Side-chain preferences in a nanobody modelled against a Suppressor of fused domain protein

The surface covered by the nanobody combined a proline-containing loop, a largely hydrophobic helix and a second loop nearby, all on a Suppressor of fused domain protein from Trichocoleus. Every structure and binding effect described here was computed, and experiments would be needed to confirm them.

Target sequence: MSQQDQEVLNHYIKLWGEPRECHRFEHPAAVPLQPFLVYVFSFSAPETWIYATLGARHQPMFIPDGKPMHMELLVMTSQANKDLVPSIGALALYPFVYQTYFGNGHTIHGSDGNGIVAQSPLTDILIIRPDFEEQTDYVHHDLDHHTHLLWVIPLYPQERVYAVQQGRKSLLEIFEEQEVDIYDLWRPIAQLPT

Starting nanobody sequence: QVQLVESGGGSVQAGGSLRLSCAASGTTSNMLGVGWFRQAPGKEREGVAALNLITGPTYYADSVKGRFTVSLDNAKNTVYLQMNSLKPEDTALYYCAALVEQGGPPWYELFRTYWGQGTQVTVSA

A model of the two together, with the target as the first chain:
Amino acid sequence: MSQQDQEVLNHYIKLWGEPRECHRFEHPAAVPLQPFLVYVFSFSAPETWIYATLGARHQPMFIPDGKPMHMELLVMTSQANKDLVPSIGALALYPFVYQTYFGNGHTIHGSDGNGIVAQSPLTDILIIRPDFEEQTDYVHHDLDHHTHLLWVIPLYPQERVYAVQQGRKSLLEIFEEQEVDIYDLWRPIAQLPT
Amino acid sequence: QVQLVESGGGSVQAGGSLRLSCAASGTTSNMLGVGWFRQAPGKEREGVAALNLITGPTYYADSVKGRFTVSLDNAKNTVYLQMNSLKPEDTALYYCAALVEQGGPPWYELFRTYWGQGTQVTVSA
């Protein structure tokens, strides 16, 4: 494990404590030959599960008009689910396989009922920079080297459409006002203005 | 559904060369990348060389850079690992692996890595 990888893991540990699980993947594709990892964290008041990648940062995302960006993904849920490890792993690999990128406010439509866990109606995805605590959205390695954290929020397709049309901030305000439990992968759809 | 069959392993003295082959069959049109991994006794499996089939780049572990070359024969669906200037520390079970897009299914099933059974390479001093 490189020093920068350890700094990312230390950042996760500062936020969430010692990992409960570590899953290792070998992907002979666009990512470097170093192991791709998914760490699982949990705590109990309220019960929270966090799935965070370490390995996507080993090369930058292709950004057409911007600086190269090194990132890792995370998803937070109220219950453990076996599908989340392979799902967050696939999401984190996607930009490198297909020469694309994830940015703050990007959405992904899950056609044909494709979601991050089996049988969840939350088939769409919003990607945002985490802003729930100070300094949670990147890891500073040195003056010129950062690893950005991106938060995967599962959505109903109608919620994704609303975020595209009215902006992600407007959707997130609705979630806050209505006390939507975005960590619950079987939550009801939010009440959206027409 | 991709099957991978490695061949070309064997014993060689230090400084020698070997070429490993990995024949891919099945739904090979969905392959996104192929590569070689190795595992020595009592050690974790490590990546050796890989080829991205979408974008074309090759990747090498630092320990083999300049000595090993990965290549692809599209007509035969066969990936090769040319190993030159072999050292005793290259002794390992060598595996071929392929990353495959499953298509259409949810994120937890989007990608799958398929593995061969491995071919032994032994380098004697």
């Amino acid at each position: 494990m490189s020093q920068q990888d350890q700094e990312v893991l230390n950042h996760y540990i500062k936020l969430w404590g010692e990992p409960r699980e570590c899953h290792r993947f070998e992907h002979p594709a666009a990512v470097p030959l170093q192991p791709f990892l998914v760490y699982v964290f949990s705590f109990s008041a309220p019960e929270t599960w966090i799935y965070a990648t370490l390995g996507a940062r080993h090369q930058p995302m292709f950004i057409p008009d911007g600086k190269p960006m090194h990132m890792e993904l995370l998803v937070m849920t109220s219950q453990a689910n076996k599908d989340l490890v392979p799902s967050i792993g696939a999401l984190a690999l996607y930009p490198f396989v297909y020469q694309t990128y994830f940015g703050n406010g990007h959405t992904i439509h899950g056609s044909d009922g494709n979601g991050i866990v089996a049988q969840s109606p939350l088939t769409d995805i919003l990607i945002i920079r985490p802003d729930f605590e100070e300094q949670t959205d990147y890891v500073h390695h040195d003056l010129d080297h950062h690893t950005h954290l991106l938060w995967v929020i599962p959505l109903y397709p109608q919620e994704r459409v609303y975020a595209v049309q009215q902006g992600r901030k407007s959707l997130l305000e609705i979630f806050e006002e209505q006390e939507v439990d975005i960590y619950d992968l079987w939550r009801p759809i939010a009440q959206l203005p027409t | 559904q991709v099957q991978l069959v490695e061949s070309g392993g064997g014993s060689v003295q230090a400084g020698g060369s070997l070429r490993l082959s990995c024949a891919a069959s099945g739904t090979t049109s969905n392959m996104l990348g192929v590569g070689w991994f190795r595992q020595a006794p009592g050690k974790e499996r490590e990546g050796v060389a890989a080829l991205n089939l979408i974008t074309g780049p090759t990747y090498y572990a630092d320990s083999v850079k300049g000595r090993f070359t990965v290549s692809l024969d599209n007509a035969k669906n066969t990936v090769y690992l040319q190993m030159n200037s072999l050292k005793p520390e290259d002794t390992a079970l060598y595996y071929c692996a392929a990353l495959v897009e499953q298509g259409g299914p949810p994120w937890y099933e989007l990608f799958r890595t398929y593995w061969g059974q491995g071919t032994q390479v032994t380098v004697s001093a």

Residues were numbered sequentially along each chain, without an antibody numbering scheme. The binder's CDR3 lay against the target helix around Ala90 and the loop around Asn114, while its framework and CDR2 met the loop around Pro28. Each round applied its swaps together to the baseline, the best design up to that point.

The first round combined T55D in CDR2 with P105G in CDR3, and the predicted call was that binding went up. Asp55 gave up threonine's contact with target Gln99, and the backbone hydrogen bond at position 105 moved from target Asn114 to Ser111. Glycine's flexibility may have let the loop settle differently. Both swaps entered the baseline.

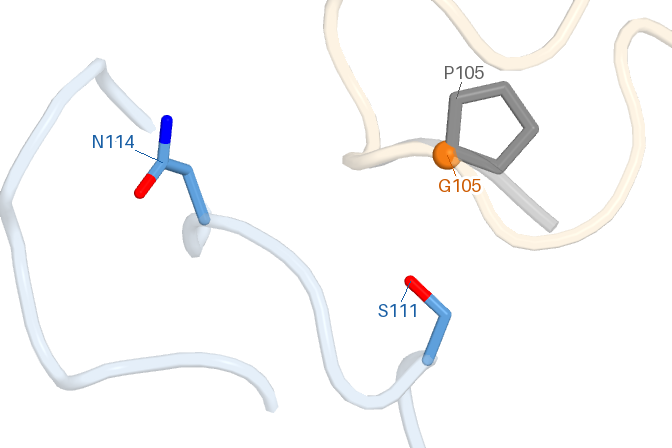
P105G beside target Ser111 and Asn114, with the old side chain gray, the new one orange and target residues blue. Only one of the repeated predictions is pictured each time, with dashes for its possible hydrogen bonds; only those that persist from model to model count as bonds in the text.

In the L51F and T113D mutant, predicted binding was diminished. Phe51 in CDR2 made no lasting contact, and Asp113 in CDR3 traded a hydrogen bond to the backbone of target Glu26 for one to His27. Framework salt bridges to target Arg24 and Glu26 disappeared, which may have outweighed the new bond.

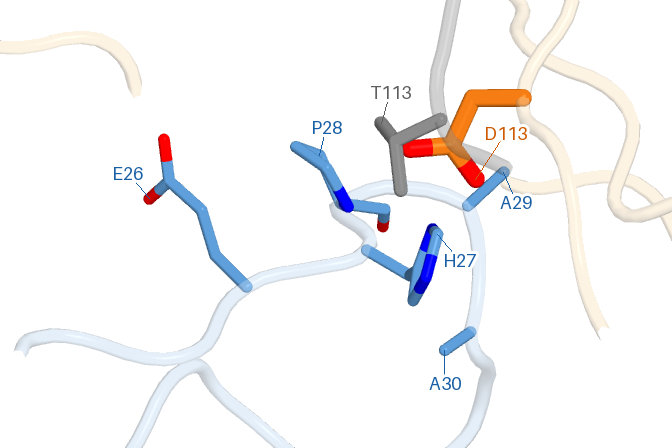
T113D with target residues Glu26 through Ala30.

Under Y59E and E101D, modelled binding was worse. Glu59 in CDR2 shifted from target Ala30 and Gln59 to Pro32 and Leu33, nonpolar neighbours poorly suited to a charge. Asp101 kept the hydrogen bond to target Tyr98, but binder Asn52 lost its bonds to the backbone of target Phe96 and Val97.

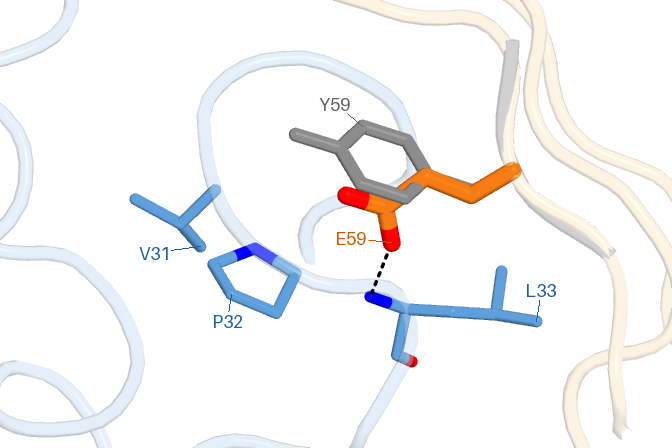
Y59E near target Val31, Pro32 and Leu33, with the old binder laid onto the new pose.

L32N in CDR1 and G104K in CDR3 were evaluated next, and the computed call was unfavorable. Asn32 still met target Val97, though an amide is probably a poorer partner for valine than leucine was. Lys104 only grazed target Ser111 and Asn114.

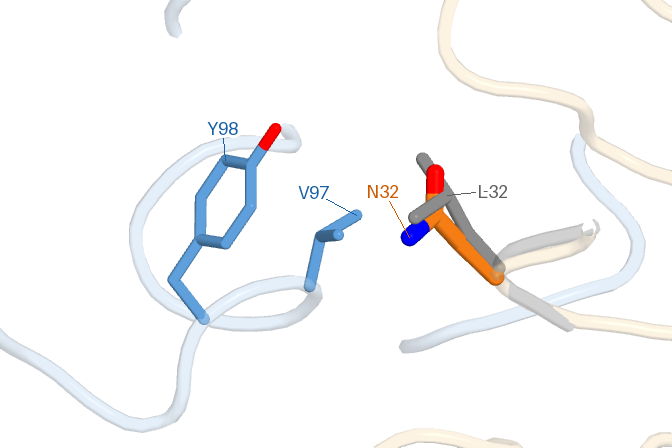
L32N beside target Val97 and Tyr98.

Together, Y59N, W107V and F111I pushed predicted binding sharply downward. Binder Trp107 had filled a pocket lined by target Leu91, Tyr94, Ile108, Ile116 and Ile125, whereas valine merely brushed Ala90. Ile111 kept target Ala90 but lost phenylalanine's reach to Leu93, Val97 and Tyr98, and Asn59 moved to target Leu33. Removing two large rings from hydrophobic sites was the likeliest cause.

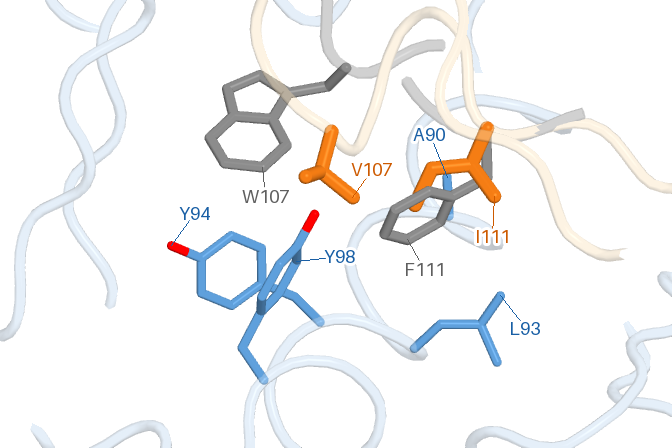
W107V and F111I near target Ala90, Leu93, Tyr94 and Tyr98, with the old binder laid onto the new pose.

When G33S, Y59L and P106S were introduced into the baseline, predicted binding improved. Ser33 in CDR1 added a hydrogen bond to the backbone of target Pro28, which glycine had hardly reached. Leu59 kept a nonpolar contact with target Ala30, and Ser106 stayed against target Asn114. The new bond plausibly helped, although its share could not be separated. All three swaps were carried forward.

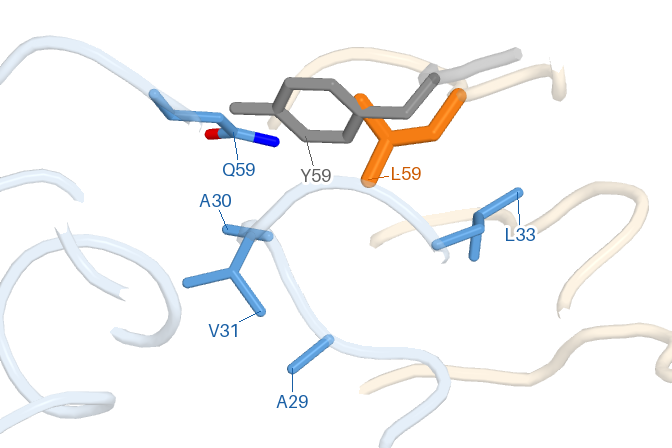
Y59L among target Ala29, Ala30, Val31, Leu33 and Gln59.

For the CDR3 swaps L99Y and F111Y, the prediction was that binding went down. Tyr99 stayed on target Pro28 and exchanged Ala29 for His27 and Val97. Tyr111 hydrogen-bonded to target Tyr98 but left Ala90, Leu93 and Val97, while binder Trp107 lost part of its pocket. One polar bond seemed a poor return for that hydrophobic burial.

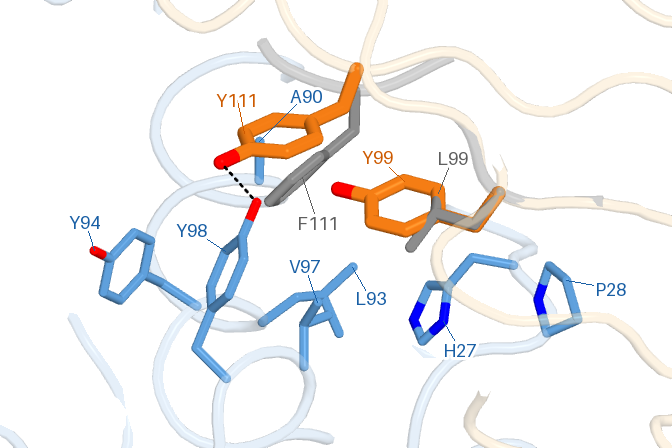
L99Y and F111Y with target His27, Pro28, Ala90, Leu93, Val97 and Tyr98.

The Y108E and L110I mutant showed greatly diminished binding in the model. Binder Tyr108 had spread across target Asp83, Pro86, Ser87, Val117 and Ala118 and hydrogen-bonded to Asn114. Glutamate retained only the Pro86 contact and brought a negative charge close to Asp83, where repulsion would be expected. Ile110 also lost leucine's contact with target Ala90.

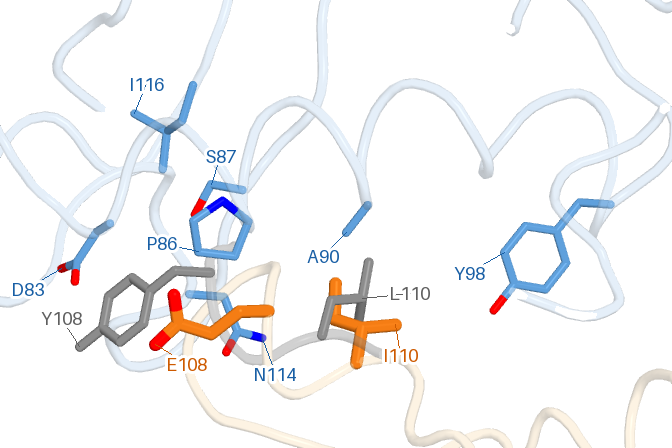
Y108E and L110I near target Asp83, Pro86, Ser87, Ala90 and Asn114.

With V34L, Y108D and T113H, predicted binding was far worse. The complex could not be placed reliably, so no new contacts could be read. Binder Val34 and Thr113 had been marginal to the interface, making another acid in place of Tyr108, near target Asp83, the leading suspect.

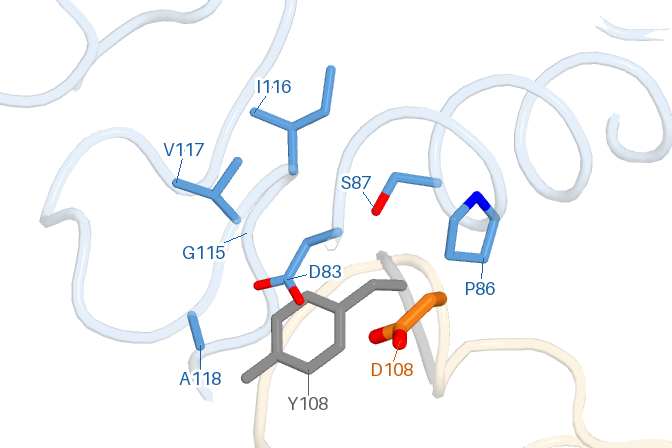
Y108D with target Asp83, Pro86, Ser87 and Gly115 through Ala118.

G35Y in CDR1 and G105Q in CDR3 drew a strongly unfavorable computed call. Tyr35 reached target Pro28, but binder Ala50, Ala97 and Leu99 all lost it, suggesting that the ring crowded them out. Gln105 lacked the backbone hydrogen bond that glycine had made to target Ser111.

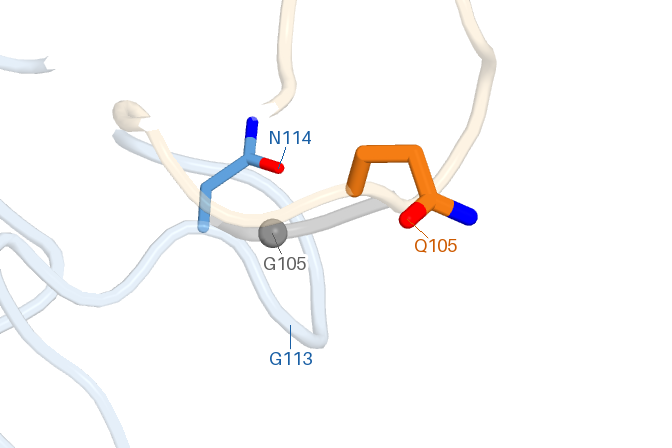
G105Q near target Gly113 and Asn114, with the old binder laid onto the new pose.

A50P and S106A drove modelled binding steeply downward. Position 50 in CDR2 slid from target Pro28 to Val31 and Pro32, and position 106 from target Asn114 to Val117. Framework contacts with target Glu26 and His27 were also lost. Proline, lacking a backbone NH, may have disturbed the binder's strand.

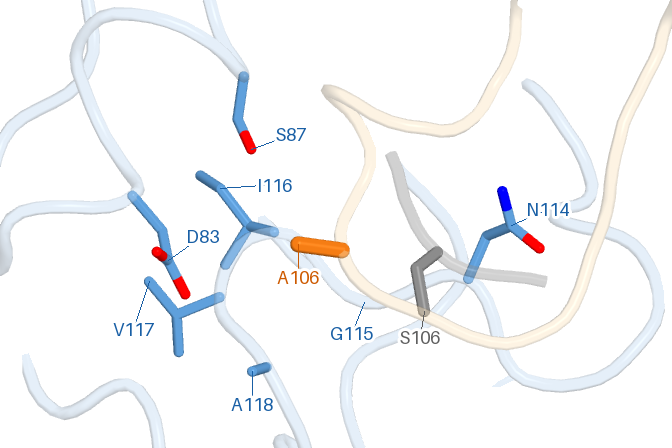
S106A with target Asp83, Ser87 and Asn114 through Ala118.

When L32P and S33R were placed in CDR1, predicted binding was greatly weakened. Binder Pro32 lost leucine's contact with target Val97. Arg33 replaced serine's bond with hydrogen bonds to the backbone of target Ala29 and Phe96, but binder Ala50 and Ala97 came away from target Pro28, perhaps displaced by its bulk.

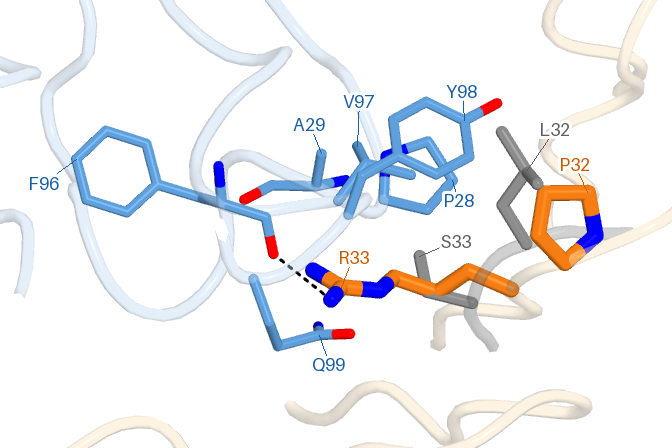
L32P and S33R with target Pro28, Ala29 and Phe96 through Gln99.

The computed call for I54Y and T113Q was that binding went far down. Tyr54 in CDR2 lost isoleucine's faint contact with target Val97, Tyr98 and Gln99. Gln113 gained a hydrogen bond to the backbone of target Glu26, while binder Ala97 left target Pro28. These modest changes did not explain so large a drop.

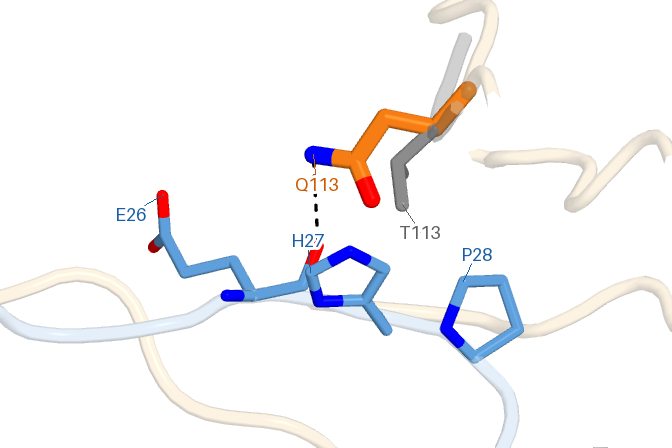
T113Q beside target Glu26, His27 and Pro28.

In the L59Y and S106F mutant, expected binding was diminished. The restored Tyr59 met target Val31 and Gln59 in place of Ala30, and Phe106 simply kept serine's partner, target Asn114. Binder Phe37 and Ala50 lost target His27 and Pro28, respectively, so the added bulk may have shifted the fit.

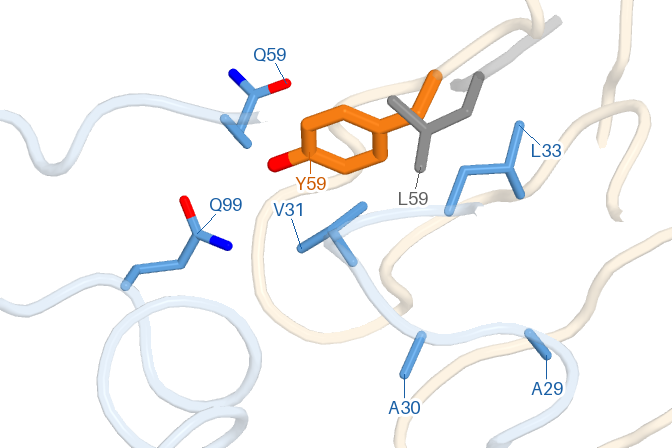
L59Y among target Ala29, Ala30, Val31, Leu33, Gln59 and Gln99.

Under V34M and L110R, predicted binding was better. Met34, like valine, scarcely reached target Pro28, and Arg110 traded leucine's firm contact with target Ala90 for light ones with Ala90, Tyr94 and Tyr98. Binder Phe37 and Ala50 gained target Val31, and the backbone of binder Gly47 bonded to target Gln34, although Trp107 and Tyr108 shed some contacts. The benefit may therefore have been indirect. Both swaps were kept.

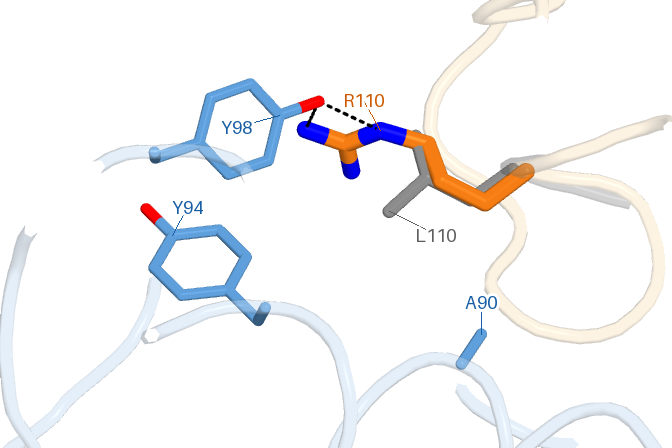
L110R near target Ala90, Tyr94 and Tyr98.

That design was the best overall. It carried G33S, V34M, T55D, Y59L, P105G, P106S and L110R, had a confidently modelled interface, and was predicted to bind far better than the starting nanobody.

Final nanobody sequence: QVQLVESGGGSVQAGGSLRLSCAASGTTSNMLSMGWFRQAPGKEREGVAALNLIDGPTLYADSVKGRFTVSLDNAKNTVYLQMNSLKPEDTALYYCAALVEQGGGSWYERFRTYWGQGTQVTVSA

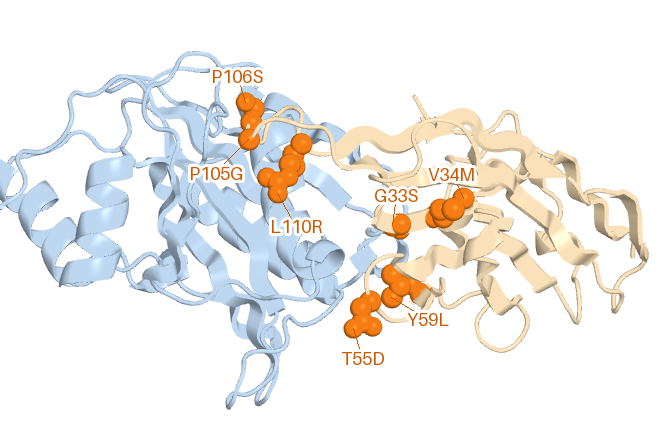
The final complex, with the target pale blue, the binder pale orange and side chains differing from the start as orange spheres.

Although no swap was tested alone, the predictions favored three aromatic anchors in CDR3. These were Trp107 in the pocket bounded by target Leu91, Tyr94, Ile108, Ile116 and Ile125; Tyr108 across target Pro86, Val117 and Ala118; and Phe111 against target Ala90, Leu93, Val97 and Tyr98. Around target Pro28 they favored a close fit from binder Phe37, Ala50, Ala97 and Leu99, with a small hydrogen-bonding serine at 33. Leucines at binder positions 32 and 59 and glycine at 105 also belonged to the preferred design, as did polar links from binder Glu44, Arg45 and Glu101 to target Arg24, Glu26 and Tyr98, respectively.

The predictions disfavored designs that shrank the aromatic anchors, added a hydroxyl at binder position 111, placed an acid at 108 near target Asp83, put proline at 32 or 50, or crowded target Pro28 with large side chains at 33 or 35. New hydrogen bonds did not rescue modelled binding when hydrophobic contacts were lost alongside them.